Client: This site mixes acidic and basic side chains with aromatic rings, much of it on loops. How does an antibody cover the greasy parts while making up for the water that the polar groups lose? The target is a putative bacterial gamma-glutamylcyclotransferase.

Its sequence is: MERLFVYGTLAPGRSNHYVLEDISGNWEAATLTAYMLDEGWGLEQGFPGIVPSDEGKEVRGSVFSSDHLSEYWSMIDEFEGSDYQRVLVQVRIESDEVIEAYVYALAT

The starting antibody Fv is: VH: QITLKESGPTLVKPTQTLTLTCTFSGFSLTNHHIELSWIRQPPGKALEWLASIDARDHQMYNPSLKSRLTVTKDTSKNQVVLTMTNMDPVDTATYYCARVSFDNFLYWGQGTLVTVSS VL: DIQMTQSPSSLSTSVGDRVTITCRASQDIRFMLAWYQQKPGKAPKLLIYDIDDLASGVASRFSGSGSGTDFTFTISSLQPEDVATYFCQQGDDQPSTFGQGTKLEIK

Backbone model:
């Protein structure tokens, strides 16, 4: 069982959800703590993303849980591209439980 | 700084095809988390989302208008183009180009009023 | 499509008053609710996203609350520059849809 936290267009009903649509799994609401950067690090090109940090704000999103994510990480990494990196973070689900999930954060 | 600007005709006759161009600066459409959307607002009425396009040429359309809409991009010119066929007086509206940030329309152009009339 | 219904359609009140605008979704939209301000002849401006998060540079007198299908936008103390039309927007399901707007005036 692996998990992906999404805070953007990969979520159900959103424009890029088609990337995850064929992966069997379950969605639930969740939060993490991060800085949200509307223009990223970008001096030349602005693109949005987050930087996980205990000093950031609460960011609402969704966690996708699946036994099949290991088969798809290469494809999702390629979709997200080199502007982002997949990192392991702690997220809080509706039950107030803290769980581990991957997130695509702004690359360093 | 991020800017967007709509350009095209302000008057179109019924049945004609509308072509609008959004020219943007301060970013490139090279990251697939960046989408440009077309949104219209008839006078005194609610905003209506029309279409969007991203860096990988993934296009989304409002299902109620899909048969009339085409969105394309020219990355080298920093432009996105909307084409809407078979225009009718009910399509009279201000047409906006907007960029999505974190699933919301944070950056907007000034809009261009398009009047459809004989 | 998810219908977004705002109330009231117009509101006239005094500088310094508390303003409350409500928005109801035709189905559960989770946290995917935003509020925009639009002045005559201008594009909408994002004020609040994800129910209660202020967009960058937005004054703290603006706030949001709610859950599921019922949402509230509040101006704690109305200022002259807040005269505008306010819209809610759902981003939970495509196509994204907007409320019809609430026109706010100072009497």

Consultant: Comparing variants lets us examine that, though every structure and binding outcome here is computed, not measured. H: and L: mark the antibody's heavy and light chains, and target residues have no prefix. Numbering is sequential along each chain.

Client: The first candidate is H:His32→Thr/H:Val100→Leu. In CDR-H1, H:His32 lies against Phe79 and Glu80 and hydrogen-bonds to the Phe79 backbone, while its own backbone bonds to Asn16. H:Val100, in CDR-H3, has no lasting contact. Would the antibody hold on more firmly?

Consultant: Yes, more firmly, by prediction, so this becomes the working design. Threonine stays against Phe79 and Glu80, here without those hydrogen bonds, and leucine grazes Thr9 and Arg14. A compact residue may suit the first spot, or a longer one the second, but their effects cannot be separated.

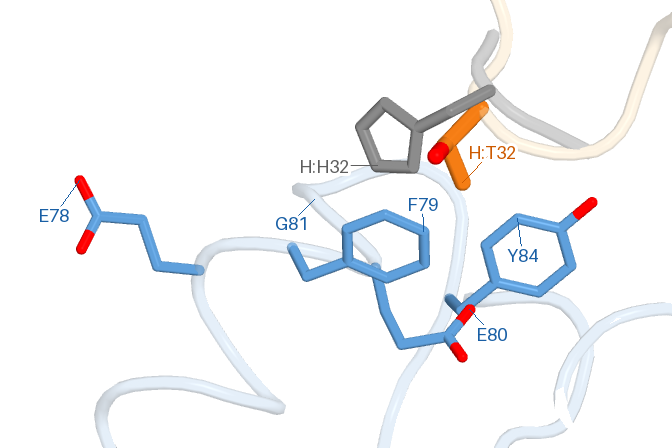
H:His32→Thr is shown near Phe79 and Glu80, with the old side chain gray, the new one orange and target residues blue. Throughout, dashed lines are the polar contacts of just the one model drawn; the text counts only contacts that most of the models share.

Client: H:Arg99 in CDR-H3 forms a salt bridge with Asp38 and bonds to the Gly46 backbone, and L:Asp52 in CDR-L2 pairs with Arg60. What does H:Arg99→Ser/L:Asp52→Trp do to the strength of the complex?

Consultant: It is predicted to weaken it greatly. Serine makes no steady contact, tryptophan merely leans on Arg60, and H:Ser101 loses its bond to Asp38. Giving up charge pairing on both chains is the likely cost.

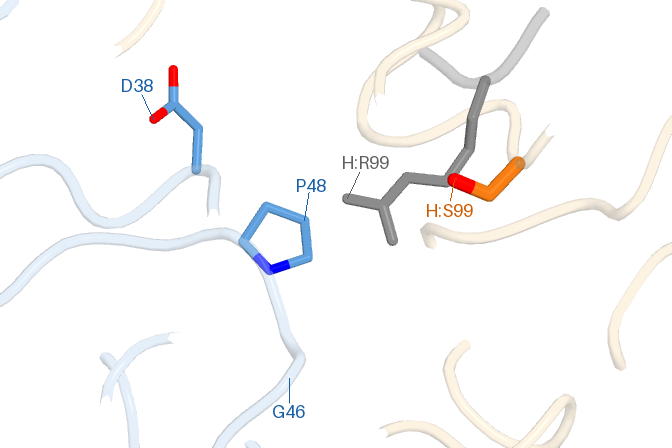
H:Arg99→Ser is shown with Asp38, Gly46 and Pro48.

Client: L:Asp92 in CDR-L3 only brushes Pro12, Gly13 and Arg14. Would you expect L:Asp92→Ser to destabilise the complex?

Consultant: No, the complex is predicted to be stabilised, and serine is kept. Its own contacts are just as faint, but L:Arg30 gains a bond to the Pro12 backbone and H:Phe27 settles against Gly46. Perhaps a neutral group is cheaper to shield from water than a carboxylate with no salt bridge.

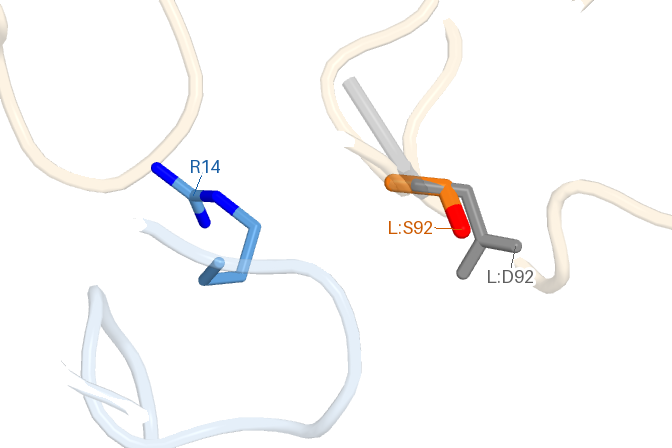
L:Asp92→Ser is shown beside Arg14.

Client: H:His33 hydrogen-bonds to Glu80 and rests against it and Tyr84, while H:Tyr107 skims Asp38 and Glu39. Would H:His33→Arg/H:Tyr107→Met give a firmer hold?

Consultant: No, the modelled hold is looser. Arginine lies against Phe47 and Tyr84 without bonding to Glu80, and methionine has no lasting contact. The antibody also shifts, and H:Asn31 loses its bonds to Asp83 and Tyr84. Disturbing this CDR-H1 network probably outweighs the contacts gained elsewhere.

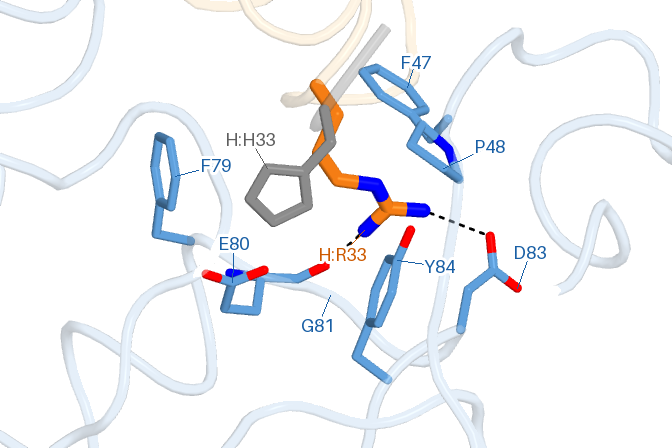
H:His33→Arg is shown among Phe47, Glu80, Asp83 and Tyr84.

Client: In the working design, H:Thr32 touches Phe79 and Glu80 and now bonds to the Phe79 backbone. H:Leu100 still grazes Thr9 and Arg14. How does H:Thr32→Leu/H:Leu100→Asp affect the complex?

Consultant: It weakens it in the predictions. Leucine at H:32 keeps only the Phe79 packing, aspartate finds no partner, and H:Asn31 loses its bond to Asp83. Either the missing hydroxyl or the unpaired charge could be responsible.

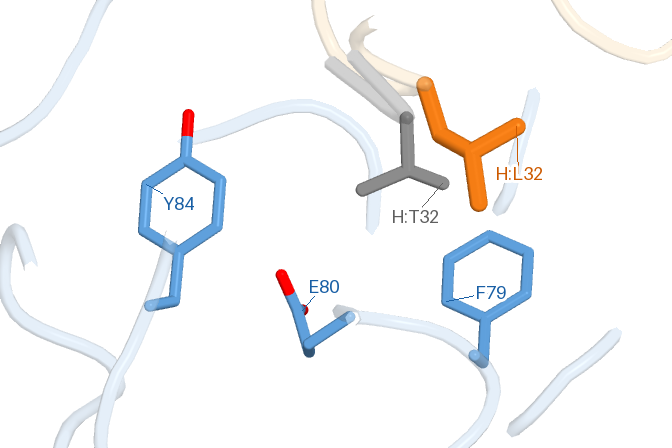
H:Thr32→Leu is shown with Phe79, Glu80 and Tyr84.

Client: In CDR-H1, H:Asn31 sits against Phe47 and Tyr84 and hydrogen-bonds to Asp83 and Tyr84, while H:Glu35 bonds to Ser15. Would H:Asn31→Met/H:Glu35→Gln destabilise the complex?

Consultant: Yes, a large loss of stability is predicted. Glutamine still bonds to Ser15, but methionine retains only Phe47. It cannot replace the hydrogen bonds of asparagine's amide, which plausibly hurts, though the lost charge at H:35 may contribute too.

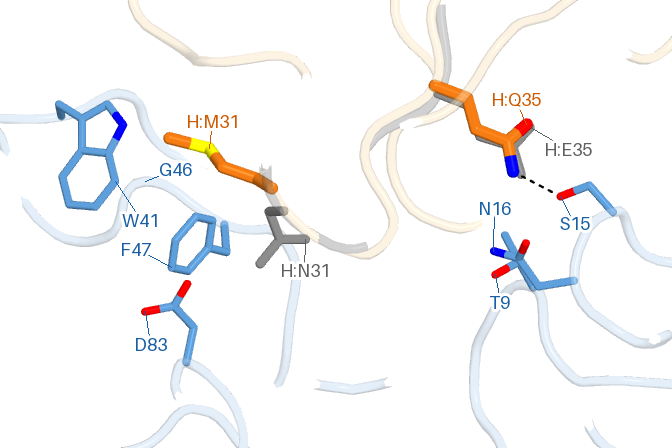
H:Asn31→Met/H:Glu35→Gln is shown with Ser15, Asn16, Phe47 and Asp83.

Client: H:Phe27, also in CDR-H1, rests on Gly46. With H:Phe27→Leu, would the antibody grip more firmly?

Consultant: No, less firmly, as modelled. Leucine only brushes Glu44 and Gly46, while H:Asn31 loses Tyr84 and H:Thr32 loses Glu80. The ring may both cover the glycine and brace its own loop.

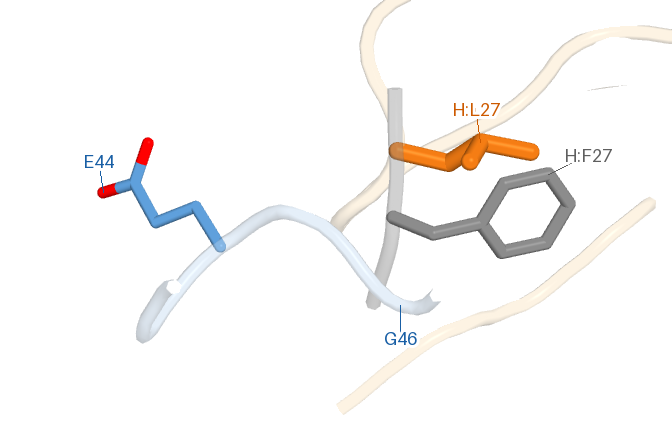
H:Phe27→Leu is shown near Glu44 and Gly46.

Client: L:Gln94 in CDR-L3 makes a backbone-to-backbone hydrogen bond with Gly13. What does L:Gln94→Val do to binding?

Consultant: It strengthens predicted binding and joins the working design. The backbone bond survives, and valine adds packing against Arg14. Its short, branched side chain probably suits the hydrocarbon stretch of that arginine.

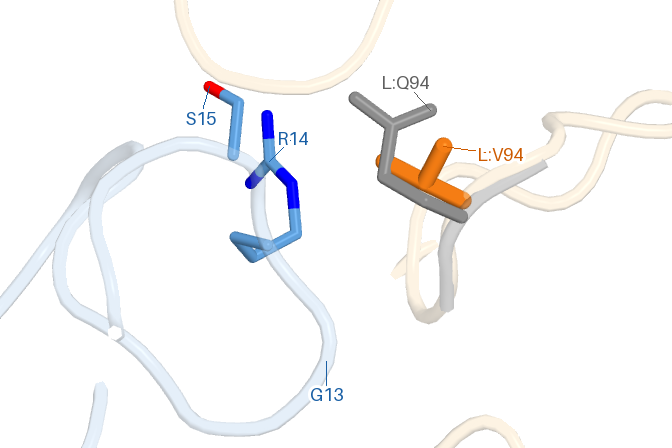
L:Gln94→Val is shown with Gly13, Arg14 and Ser15.

Client: Back to H:Glu35 and its bond to Ser15. Would you expect H:Glu35→Thr to make the complex less stable?

Consultant: Yes, much less stable, by prediction. Threonine scarcely reaches Ser15 and Asn16, and the bond is gone. It seems too short, and it lacks the charge. Gains elsewhere, including a salt bridge from H:Asp103 to Arg14, do not compensate.

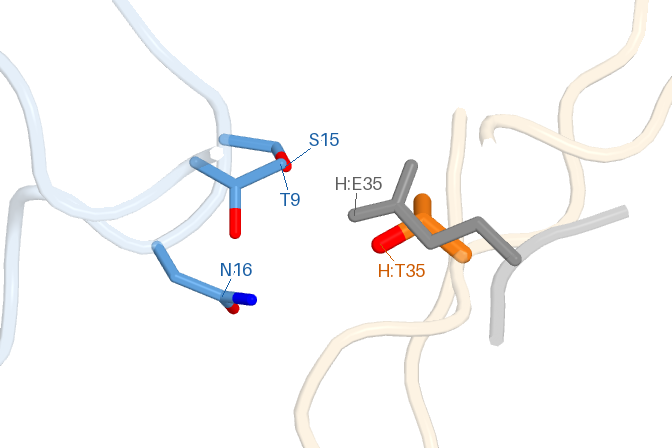
H:Glu35→Thr is shown with Thr9, Ser15 and Asn16.

Client: L:Ala55 in CDR-L2 has no lasting contact, and L:Asp93 in CDR-L3 just grazes Gly13. Would L:Ala55→Gln/L:Asp93→Asn tighten the hold?

Consultant: Yes, the computed hold is firmer, and both mutations are carried forward. Neither residue gains a contact, so local interactions do not explain it. On the heavy chain, H:Phe102 now meets Asp38 and H:Tyr107 bonds to Glu39, which suggests an indirect effect.

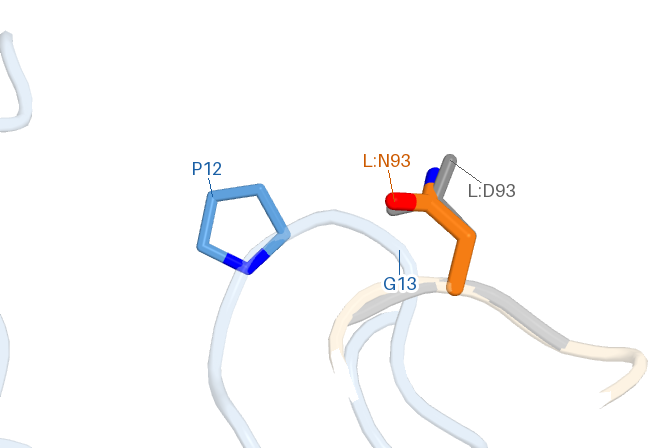
L:Asp93→Asn is shown beside Pro12 and Gly13.

Client: H:Phe102 in CDR-H3 nestles among Tyr7, Met36, Leu37, Asp38, Pro48 and Gly49, and its backbone bonds to Arg14. The framework residue L:Tyr49 skims Met36 and Lys57. What does H:Phe102→Gln/L:Tyr49→Gly do to the complex?

Consultant: It is expected to weaken it. Glutamine keeps the backbone bond but packs only against Met36, and glycine makes no steady contact. A flexible polar chain probably fills this largely nonpolar pocket poorly, although removing the tyrosine may also matter.

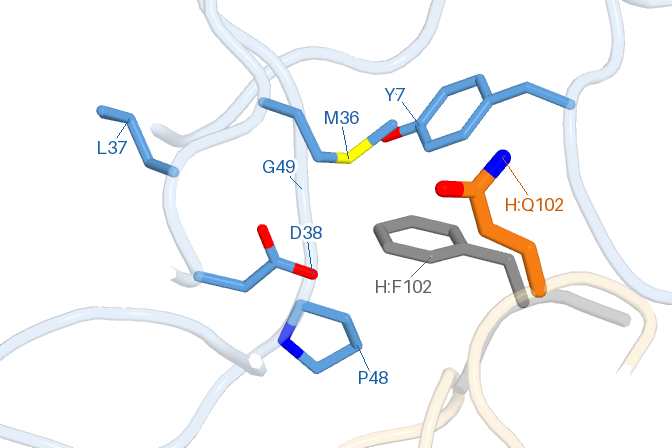
H:Phe102→Gln is shown among Tyr7, Met36, Leu37 and Pro48.

Client: H:Arg99 currently hydrogen-bonds to the Asp38 backbone. Would H:Arg99→Tyr be destabilising?

Consultant: Yes, predicted stability falls. Tyrosine loses that bond and only brushes Leu43 and Pro48. As with serine, the likely lesson is that this spot beside an acidic loop prefers a long, positively charged hydrogen-bond donor.

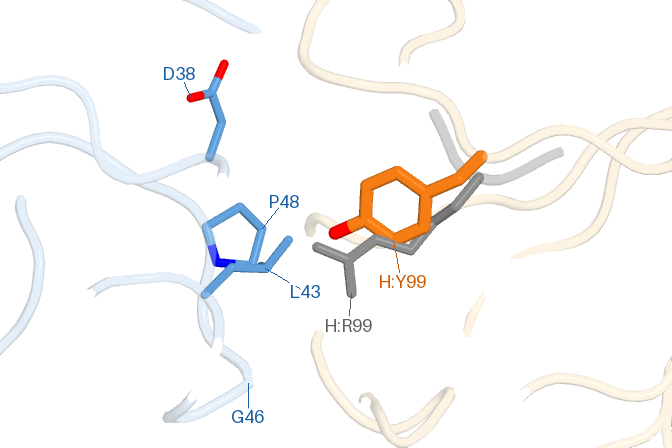
H:Arg99→Tyr is shown with Asp38, Leu43, Gly46 and Pro48.

Client: Take H:Phe102 again, in its pocket by Tyr7 and Met36. Would H:Phe102→Leu alone hold the target more firmly?

Consultant: No, less firmly, according to the predictions. Leucine retains Tyr7, Met36, Pro48 and the backbone bond, but loses Leu37, Asp38 and Gly49. Being greasy is apparently not enough without the ring's breadth.

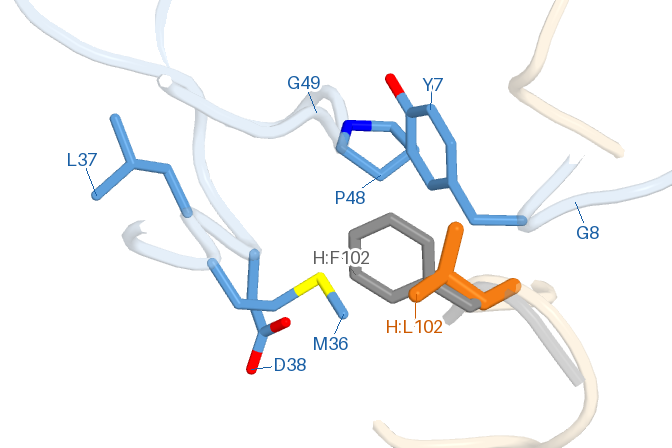
H:Phe102→Leu is shown among Tyr7, Met36, Pro48 and Gly49.

Client: And in that same pocket, what does H:Phe102→His do to binding strength?

Consultant: It lowers the computed strength. Histidine keeps the backbone bond to Arg14 but packs only against Tyr7 and Met36. Taken with leucine and glutamine, this smaller, more polar ring suggests that both size and nonpolar surface count.

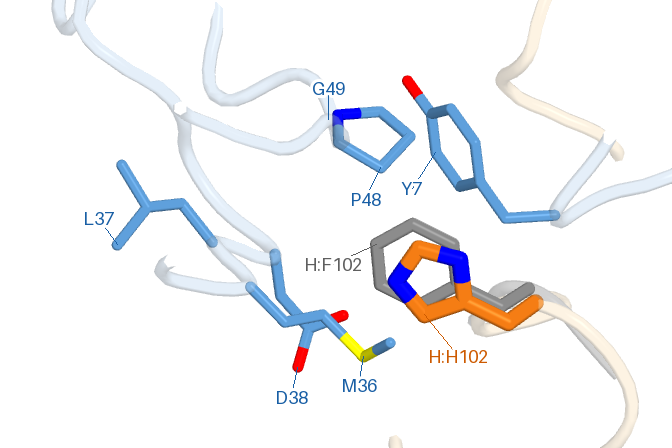
H:Phe102→His is shown among Tyr7, Met36, Asp38 and Pro48.

Client: H:Leu106 in CDR-H3 lies against Asp38. Would you expect H:Leu106→Arg to destabilise the complex?

Consultant: No, predicted stability stays about the same, and the working design keeps leucine. Arginine only grazes Asp38 and forms no salt bridge. An opposite charge nearby seems to offer little without the geometry to pair.

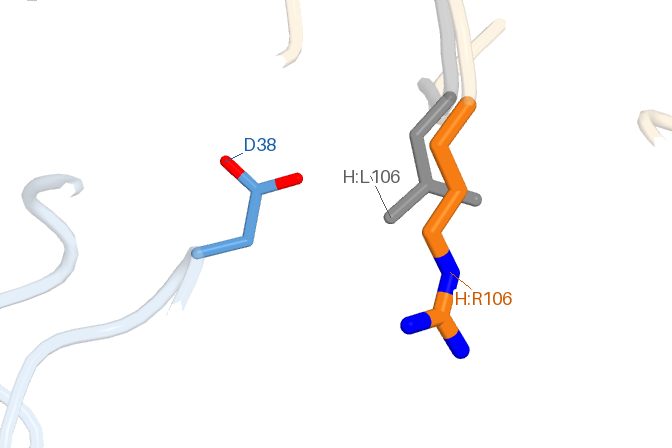
H:Leu106→Arg is shown beside Asp38.

Client: H:Glu35 still bonds to Ser15. Would H:Glu35→Gln by itself give a firmer grip?

Consultant: No, the predicted grip is weaker. Glutamine keeps the Ser15 bond, so the contacts alone do not explain the loss. A carboxylate may accept a stronger hydrogen bond than an amide, which would fit the larger penalty when threonine loses the bond altogether.

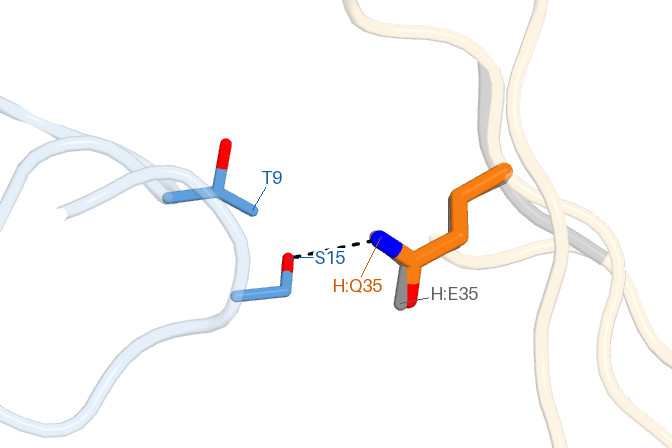
H:Glu35→Gln is shown with Thr9 and Ser15.

Client: Which design ranks highest overall?

Consultant: The one carrying H:His32→Thr/H:Val100→Leu/L:Ala55→Gln/L:Asp92→Ser/L:Asp93→Asn/L:Gln94→Val. It is predicted to bind far better than the starting design, and its interface is modelled with confidence.

Its sequence is: VH: QITLKESGPTLVKPTQTLTLTCTFSGFSLTNTHIELSWIRQPPGKALEWLASIDARDHQMYNPSLKSRLTVTKDTSKNQVVLTMTNMDPVDTATYYCARLSFDNFLYWGQGTLVTVSS VL: DIQMTQSPSSLSTSVGDRVTITCRASQDIRFMLAWYQQKPGKAPKLLIYDIDDLQSGVASRFSGSGSGTDFTFTISSLQPEDVATYFCQQGSNVPSTFGQGTKLEIK

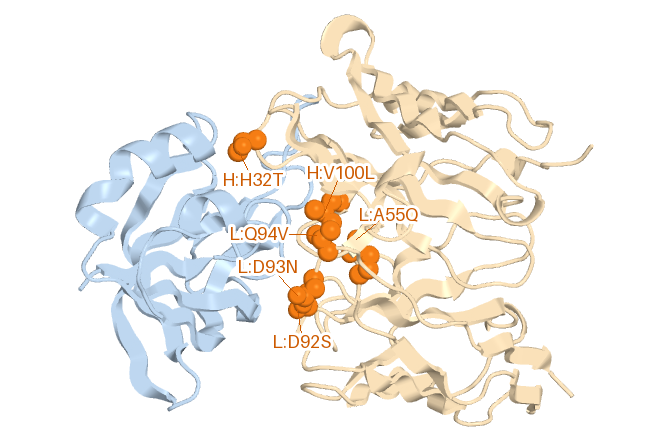
The whole final complex is shown with the target pale blue, the antibody pale orange and side chains that differ from the start as orange spheres.

Client: So what does this target want from a binder?

Consultant: In CDR-H3, the predictions favor a broad nonpolar ring at H:102, among Tyr7, Met36 and Pro48, and arginine at H:99 reaching Asp38. In CDR-H1 they favor glutamate at H:35 for Ser15 and phenylalanine at H:27. They also lean toward the hydrogen-bonding H:Asn31, H:Thr32 and H:His33 along the stretch from Phe79 to Tyr84, though that evidence comes from paired mutations.

On the light chain, they favor small neutral residues facing Pro12 to Arg14, namely serine at L:92 and valine at L:94. The best design also keeps L:Asp52 and L:Asp53 paired with Arg60 and Lys57, although neither is varied alone. The predictions argue against a smaller or more polar residue at H:102, against shortening or neutralising H:Glu35, and against trading a well-placed hydrogen bond or salt bridge for bulk.